The target was a DUF2508 domain-containing protein from Peribacillus.

Target sequence: MFFRKKKRLRNEFNEALIEELEQLKRNWHNQKSLLEKSVDPSEEVIAQARLAEVKYFYLFREVKRRNVHIQR

Starting antibody Fv, with heavy (HC) and light (LC) chains each numbered sequentially: VH: QVQLQQSGPEDVKPGASVKISCKASGYSSNLNYIFWNWVKQSPGKGLEWLAHILTSGLTNYNPSLKSRATLTVDKSSSTVYLELRSLTSEDSSVYYCARGDLASRVYAMDYWGQGTTVTVSS VL: DIVMTQTPSSLPVSLGDQASISCRSSQSINKEFFLSTLEWYLQKPGQSPKLLIYKVSNRASGVPDRFSGSGSGTDFTLKISRVEAEDLGIYYCFQGTPDSATFGAGTKLELK

Co-folded model of the target and the binder:
Amino acid sequence: MFFRKKKRLRNEFNEALIEELEQLKRNWHNQKSLLEKSVDPSEEVIAQARLAEVKYFYLFREVKRRNVHIQR
Amino acid sequence: QVQLQQSGPEDVKPGASVKISCKASGYSSNLNYIFWNWVKQSPGKGLEWLAHILTSGLTNYNPSLKSRATLTVDKSSSTVYLELRSLTSEDSSVYYCARGDLASRVYAMDYWGQGTTVTVSS
Amino acid sequence: DIVMTQTPSSLPVSLGDQASISCRSSQSINKEFFLSTLEWYLQKPGQSPKLLIYKVSNRASGVPDRFSGSGSGTDFTLKISRVEAEDLGIYYCFQGTPDSATFGAGTKLELK
């Protein structure tokens, strides 16, 4: 029971990380699209698009590092 | 005008740690979009990007550091720190801080510190 | 990881010459990443590096118009139309992505 519960909790955590990564990826693409369509974007619009990209790749690295462990 | 002032030279033994500072001055109050880079230059060699940190604390490290480095930011003093641990002679270099601004259309390392020389000798 | 290959490693010139420095990336500079960019830096003897060119072809503030950058994909070029004494030093190309960043090995622009 404890081994099944521990494995199930780890799988649920990894699924939540993947969902968050996909949400960050969608937000990144949305922000990039808004910036690319802007004629004269504000400093805030530029910064938010770039920040979304940084956040996505930060979490991407974390997911990749953990997935090597889980994929065994 | 933005200026980056780094801490002075360090002479240390193998196995020791150093903590280098980079203080920004001349900034407006909007530091939330600043990312801080550290760049290494070994004697007679080129530039190597080491790491960056956003003022929010998000970091990215060159794998060549082998987890021996830690970047931190002190927002109240506009100071960024690079700590290097387990030093060897290969770490003897000049270390530059450089900043970029996520809000700037330039978005590049447009301001650099003067460099900090670290010498690791037995 | 992306490797940046600069050629030549040393470029001897006379003042007034045109100079051309090449930078080739091992992978295409991916336009899908908004922050993915190609930059050029100049380091004069005893000085910190200075930004010359950002986003492939844009000159930084105060950079003379004799400097121009061009390229796409994996191949990029910095040109100096008429070399002046103040242009001597080591030129570095730089690739920055949100995931990693890499300098080329440098090109020393020096007098013949």
């Amino acid at each position: 029971m404890f081994f099944r519960k521990k494995k199930r909790l780890r799988n649920e955590f990894n699924e939540a990380l993947i969902e968050e990564l996909e949400q960050l990826k969608r937000n990144w693409h949305n922000q990039k699209s808004l910036l690319e369509k802007s004629v004269d974007p504000s400093e805030e619009v530029i910064a938010q698009a770039r920040l979304a990209e940084v956040k996505y790749f930060y979490l991407f690295r974390e997911v990749k590092r953990r997935n090597v462990h889980i994929q065994r | 005008q933005v200026q980056l002032q780094q801490s002075g030279p360090e002479d240390v033994k193998p196995g020791a740690s150093v903590k280098i500072s980079c203080k920004a001055s001349g900034y407006s109050s909007n530091l939330n979009y600043i990312f801080w880079n550290w760049v290494k230059q070994s004697p007679g060699k080129g530039l190597e990007w080491l790491a960056h940190i956003l003022t929010s604390g998000l970091t990215n490290y060159n794998p060549s550091l082998k987890s021996r480095a830690t970047l931190t930011v002190d927002k109240s003093s506009s100071t960024v720190y690079l700590e290097l641990r387990s030093l060897t002679s290969e770490d003897s270099s000049v270390y530059y801080c450089a900043r970029g601004d996520l809000a700037s259309r330039v978005y590049a390392m447009d301001y650099w510190g003067q460099g900090t020389t670290v010498t690791v000798s037995s | 990881d992306i490797v940046m290959t600069q050629t030549p490693s040393s470029l001897p010139v006379s003042l007034g010459d045109q100079a051309s420095i090449s930078c080739r990336s091992s992978q295409s500079i991916n336009k899908e990443f908004f922050l993915s960019t190609l930059e050029w830096y100049l380091q004069k003897p005893g000085q910190s590096p200075k930004l010359l060119i950002y986003k492939v072809s844009n000159r930084a503030s105060g950079v003379p118009d004799r400097f121009s950058g061009s390229g796409s994909g994996t191949d990029f070029t910095l040109k100096i139309s008429r070399v002046e004494a103040e242009d001597l030093g080591i030129y570095y190309c730089f690739q920055g992505t949100p995931d990693s960043a890499t300098f080329g090995a440098g090109t020393k622009l020096e007098l013949k």

All structures and binding effects described here were computed, and none was measured.

## Mutant 1

LC F33W + LC F34Y + LC P98H ranked level with the start, which remained the working design. The tryptophan lay against target W28 and F57, as the phenylalanine had. The tyrosine kept the backbone hydrogen bond to target E53 but lost contact with K32, while the histidine reached beyond target F57 to E53, V54 and R61. Gains and losses may have cancelled.

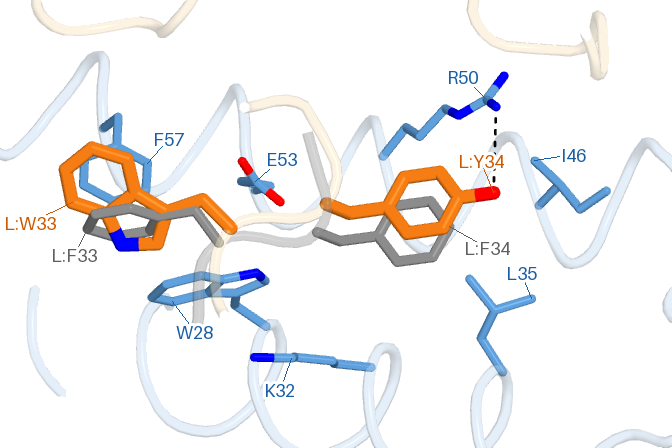
LC F34Y and LC F33W near target W28, K32, E53 and F57, with old side chains gray, new ones orange and target residues blue. Throughout, dashed lines are the polar contacts of just the one model drawn; the discussion ignores those that don't recur across predictions.

## Mutant 2

HC L54F + HC Y107F + LC L35E left the prediction about where it was. The new phenylalanines rested on target V54 and R50, respectively. The glutamate formed a salt bridge with target R50, but the leucine's packing and backbone hydrogen bond to target E53 disappeared, and LC F33 left target W28. The charge pair apparently only replaced other useful contacts.

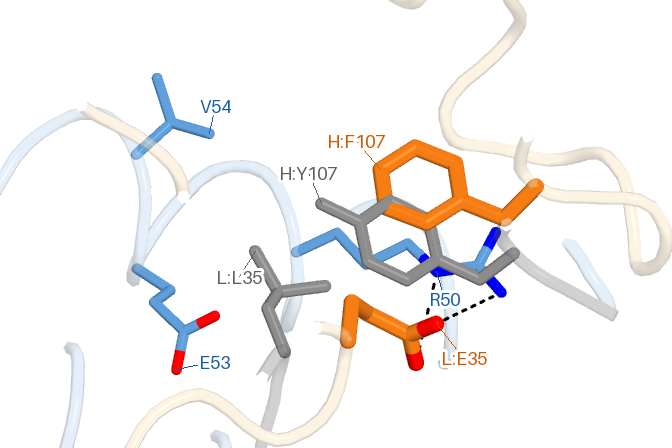
LC L35E and HC Y107F beside target R50, E53 and V54.

## Mutant 3

With HC Y33F + LC E32Y, the ranking hardly moved. Removing the HC Y33 hydroxyl eliminated hydrogen bonds to target E44 and Q48, although the ring stayed against that patch. LC Y32 exchanged a backbone hydrogen bond to target K32 for contact with F57, and its loop neighbours gained contacts. Either the hydroxyl mattered little or the light chain compensated.

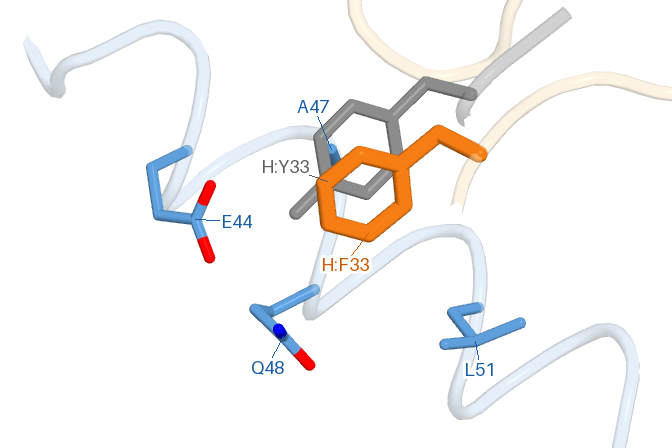
HC Y33F with target E44, A47, Q48 and L51.

## Mutant 4

HC Y33S + HC Y107R + LC L35F ranked worse. The complex could not be modelled reliably, so only the old contacts offered clues. Serine removed the ring covering target E44 and A47, arginine put a positive charge where tyrosine had touched target R50, and phenylalanine added bulk near target E53. Any of these could have hurt.

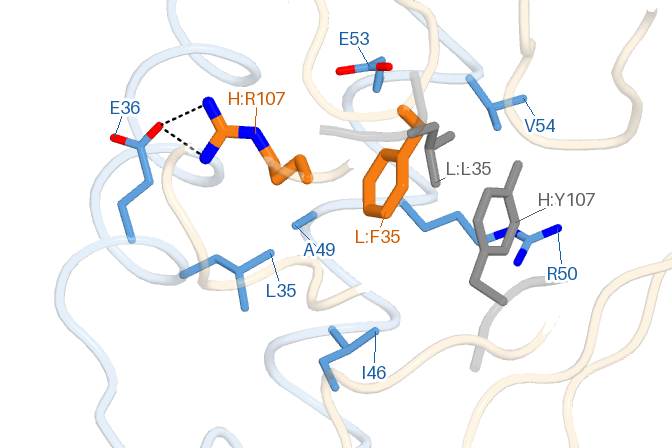
LC L35F and HC Y107R around target I46, R50 and E53.

## Mutant 5

HC A103V + HC Y107E came out behind in the prediction, and its binding geometry was uncertain. The alanine had sat against target E43, and the tyrosine against target R50. Glutamate might seem a natural partner for arginine, but it lacks a flat ring to lie along it. Crowding from the branched valine was another possible cause.

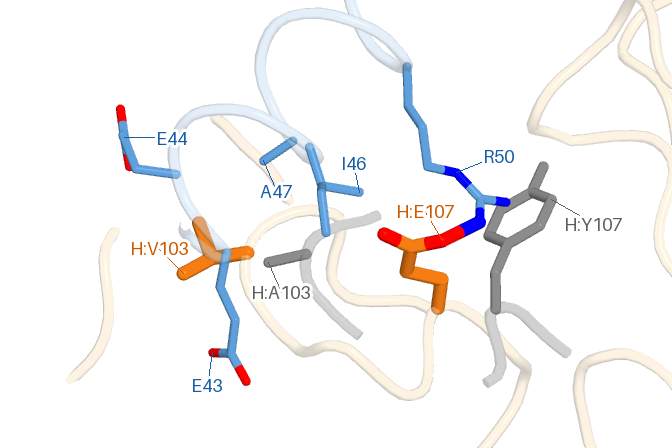
HC A103V and HC Y107E near target E43, A47 and R50.

## Mutant 6

HC S29T + LC K31E made no appreciable predicted difference and was not kept. Neither CDR1 position touched the target consistently before or after mutation, which probably explained why even a charge reversal was tolerated.

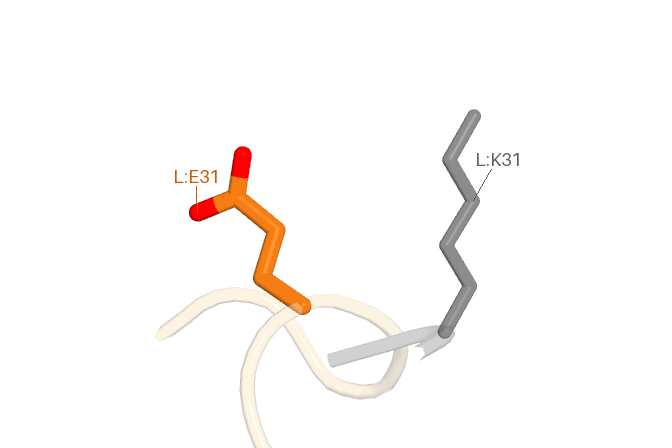
LC K31E, with the old binder superimposed on the new pose and no target residue near enough to draw.

## Mutant 7

HC L102F + HC A103D was predicted to destabilize the complex, and no dependable structure emerged. In CDR-H3, the leucine had fitted among target A47, R50 and L51, with a backbone hydrogen bond to R50. A rigid ring may have fitted poorly there, or the aspartate may have been repelled by target E43.

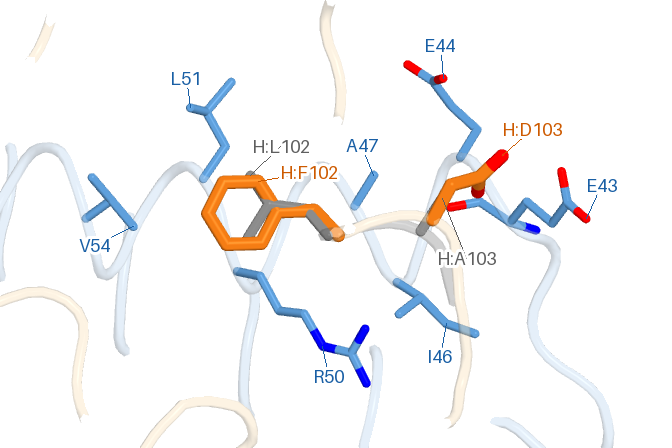
HC L102F and HC A103D overlaid on the earlier pose, with target E43, A47, R50 and L51.

## Mutant 8

LC P98G tied with the working design, so the proline stayed. That CDR-L3 residue had leaned on target F57, whereas glycine only grazed target F57 and R61. Together with the histidine tolerated in mutant 1, this suggested that little depended on the side chain here.

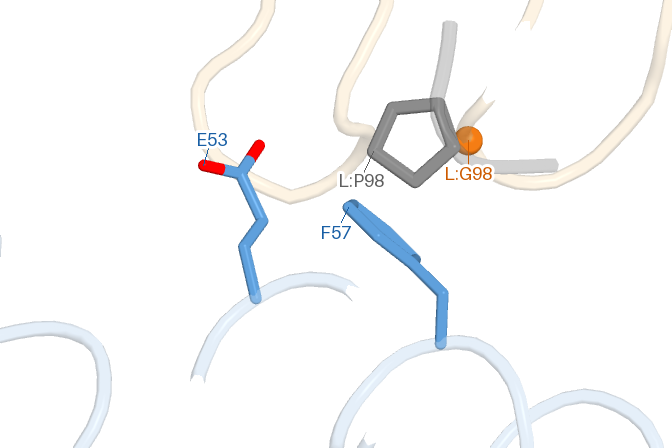
LC P98G next to target E53 and F57.

## Mutant 9

On its own, HC Y33Q ranked worse, and its contacts could not be assigned with confidence. Tyrosine had hydrogen-bonded to target E44 and Q48 while covering A47. Glutamine can also form hydrogen bonds, so the missing ring was the likelier problem, consistent with the tolerance for phenylalanine in mutant 3.

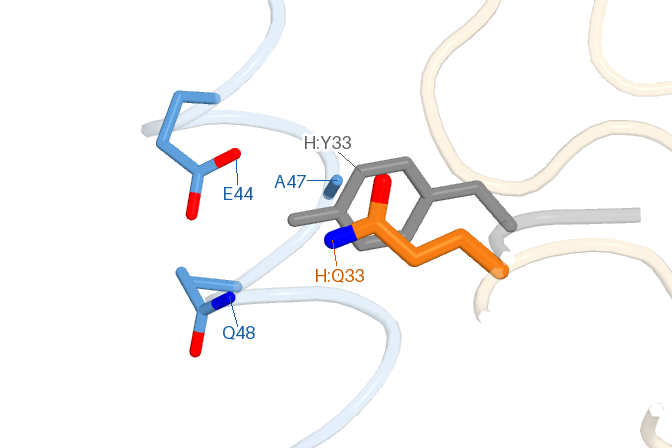
HC Y33Q with target E44, A47 and Q48.

## Mutant 10

HC S28T + HC L58I came out ahead in the prediction and became the working design. HC position 28 had no stable target contact with either residue. In CDR-H2, leucine had touched target Y58, while isoleucine reached both V54 and Y58. Branching closer to the backbone plausibly suited this hydrophobic patch, although neither mutation was tested alone.

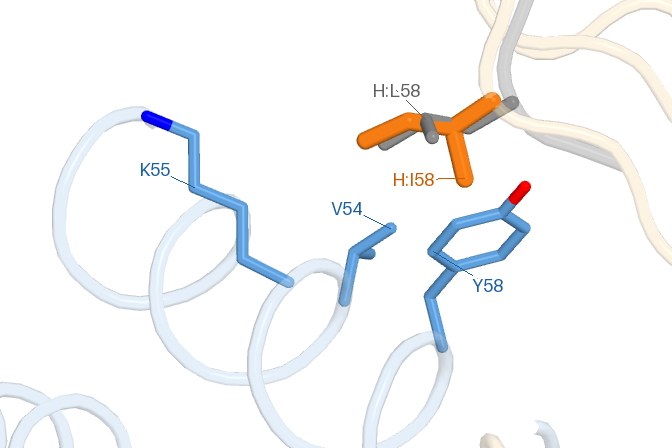
HC L58I beside target V54, K55 and Y58.

## Mutant 11

HC Y33I + HC A103R + LC K55D ranked worse than the new working design. The arginine made closer contact with target E43 and A47, and the aspartate removed a positive charge near target R50 without finding a partner. The isoleucine, however, lost the hydrogen bonds to target E44 and Q48 and scarcely reached A47. That loss may have outweighed any electrostatic benefit.

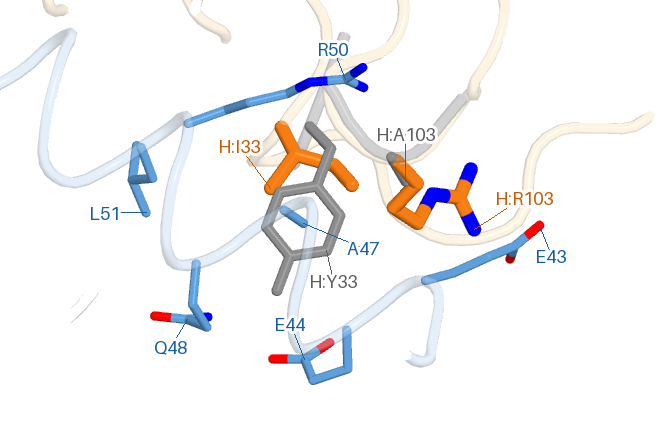
HC A103R and HC Y33I among target E43, E44, A47 and Q48.

## Mutant 12

The single mutation HC Y33W fell behind in the prediction and gave no trustworthy binding arrangement. Aromatic character was evidently not enough to replace tyrosine at target E44, A47 and Q48. The site seemed to favor a six-membered ring over the larger indole.

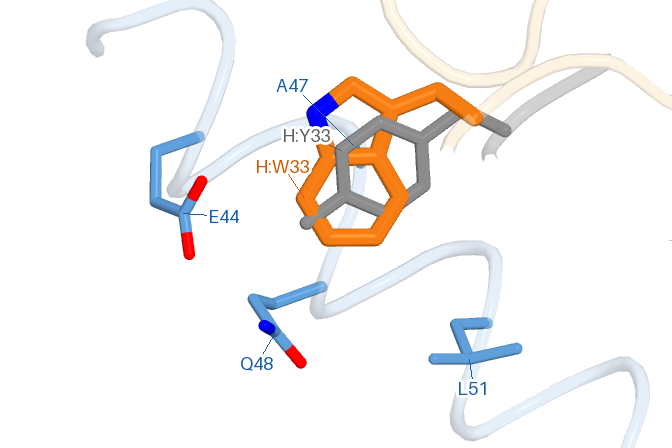
HC Y33W near target E44, A47, Q48 and L51.

## Mutant 13

LC F34P was predicted to destabilize the complex, leaving the antibody's placement unclear. In the working design, the phenylalanine touched target W28, K32, L35, A49, R50 and E53, with a backbone hydrogen bond to E53. Proline has less reach, lacks a backbone NH and restricts loop shape, so it could have disrupted both kinds of interaction.

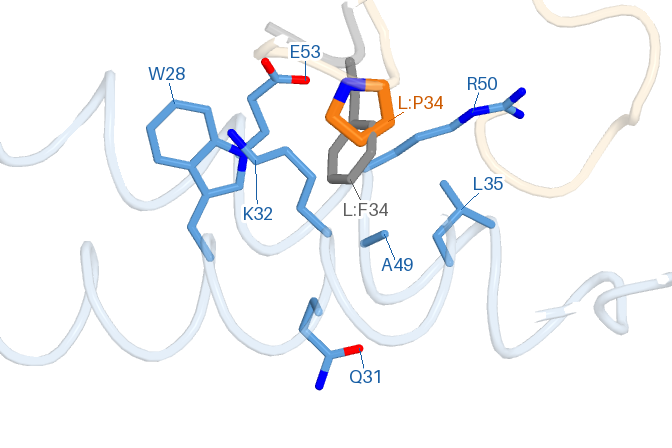
LC F34P with target W28, K32, L35, A49, R50 and E53.

## Mutant 14

HC R105V ranked worse. Arginine had formed a salt bridge with target D40, hydrogen-bonded to the backbone of P41 and lain along I46. Valine did none of this and merely brushed target R50, while HC I58 also lost target V54. Reaching this target loop appeared to require a long, positively charged side chain.

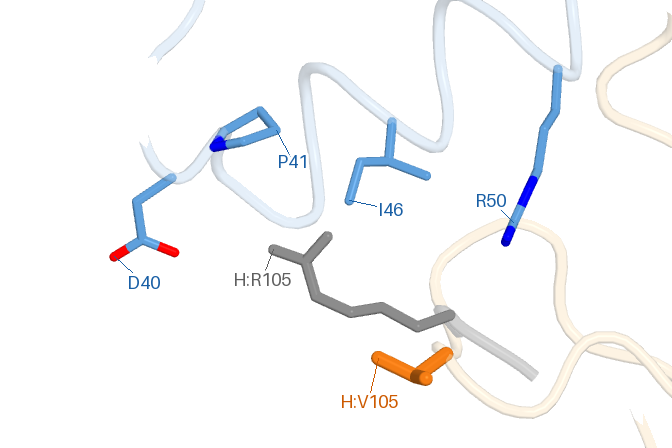
HC R105V near target D40, P41, I46 and R50.

## Mutant 15

The prediction put HC I58L + HC N60D behind the working design. Aspartate turned a packing contact with target R61 into a salt bridge, but LC P98 lost a backbone hydrogen bond to that same arginine. The return to leucine also gave up target V54. This supported the case for HC I58, again without isolating it.

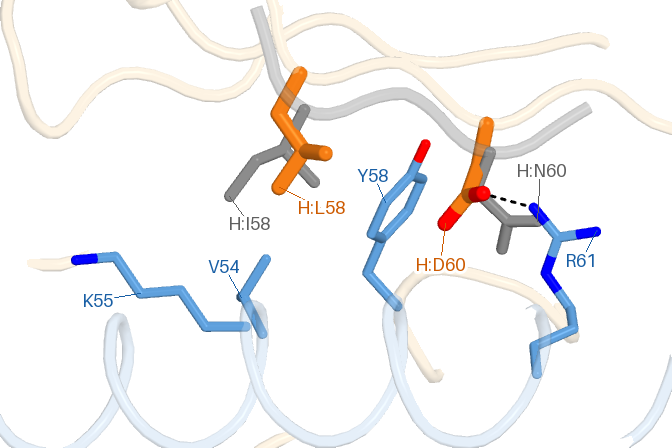
HC I58L and HC N60D alongside target V54, Y58 and R61.

## Mutant 16

LC F34L ranked far better and was carried forward. Leucine retained contact with target K32, L35, A49, R50 and E53, including the backbone hydrogen bond to E53. It no longer touched target W28, and LC F33 lost its packing against target E53, so the contacts did not explain the large gain. Perhaps leucine fitted with less strain than either aromatic residue while preserving the backbone NH that proline lacked.

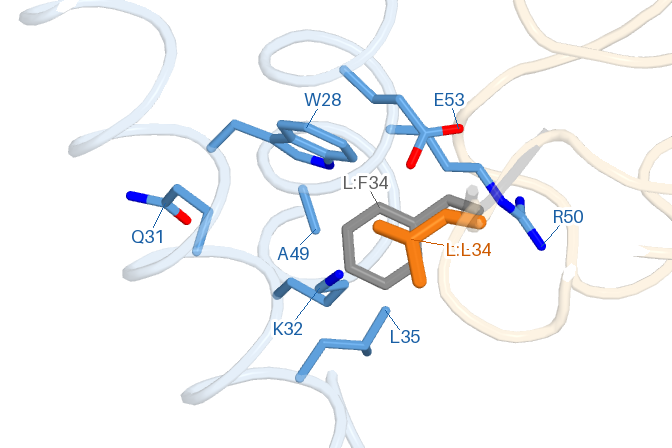
LC F34L among target W28, K32, L35, A49, R50 and E53.

## Mutant 17

HC Y33K + HC A103H came out far behind in the prediction, with no reliable model of the interface. Lysine offered a complementary charge for target E44 but removed the ring that had rested there. Histidine also added bulk where alanine had met target E43. Their separate contributions remained unknown.

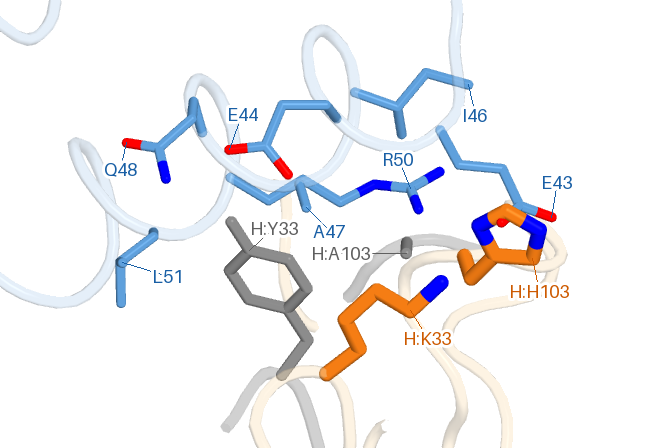
HC Y33K and HC A103H superimposed on the earlier pose, with target E43, E44, A47 and Q48.

## Mutant 18

HC T55V + HC V106I + LC A60F was predicted to stabilize the complex and was kept. None of these positions made lasting target contact before or after. Elsewhere, HC R105 gained a backbone hydrogen bond to target R50, HC Y107 came off that residue, and HC L54 and LC L35 lost target V54. The more hydrophobic residues may have repositioned the loops indirectly, but the contacts gave no clear explanation.

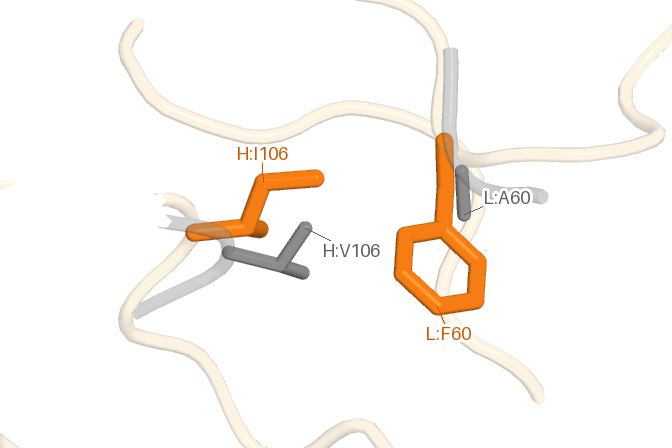
HC V106I and LC A60F, with no target residue within drawing range.

## The final design and what the predictions favored

Mutant 18 was the best overall and ranked far better than the start, with a confidently predicted interface. It carried HC S28T + HC T55V + HC L58I + HC V106I + LC F34L + LC A60F.

Final sequence: VH: QVQLQQSGPEDVKPGASVKISCKASGYTSNLNYIFWNWVKQSPGKGLEWLAHILVSGITNYNPSLKSRATLTVDKSSSTVYLELRSLTSEDSSVYYCARGDLASRIYAMDYWGQGTTVTVSS VL: DIVMTQTPSSLPVSLGDQASISCRSSQSINKEFLLSTLEWYLQKPGQSPKLLIYKVSNRFSGVPDRFSGSGSGTDFTLKISRVEAEDLGIYYCFQGTPDSATFGAGTKLELK

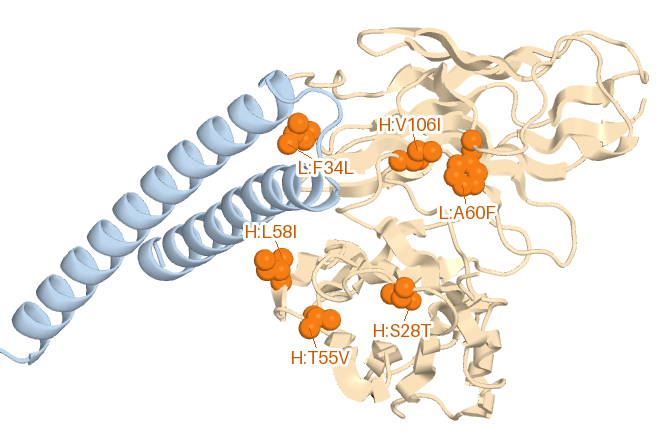
The whole final complex, with the target pale blue, the binder pale orange and side chains that differ from the start as orange spheres.

The clearest predicted preferences came from single mutations: leucine at LC 34 against target K32, L35, A49 and R50, tyrosine at HC 33 against target E44, A47 and Q48, and arginine at HC 105 reaching target D40 and P41. Combined mutations pointed less firmly to isoleucine at HC 58 and leucine at HC 102, covering the hydrophobic surface of target L51, V54 and Y58. The final model also retained an aromatic at LC 33 against target W28 and F57, with backbone hydrogen bonds from CDR-L1 to target E53 and from CDR-H3 to target R50.

The predictions argued against removing or enlarging the HC 33 ring, placing proline at LC 34 and replacing HC R105 with a short hydrophobic residue. Every mutant that enlarged HC A103 also ranked worse, though always with other mutations present. Mutants with new salt bridges to target R50 or R61 brought no net gain, so the predictions favored preserving the existing polar anchors and refining the hydrophobic fit around them.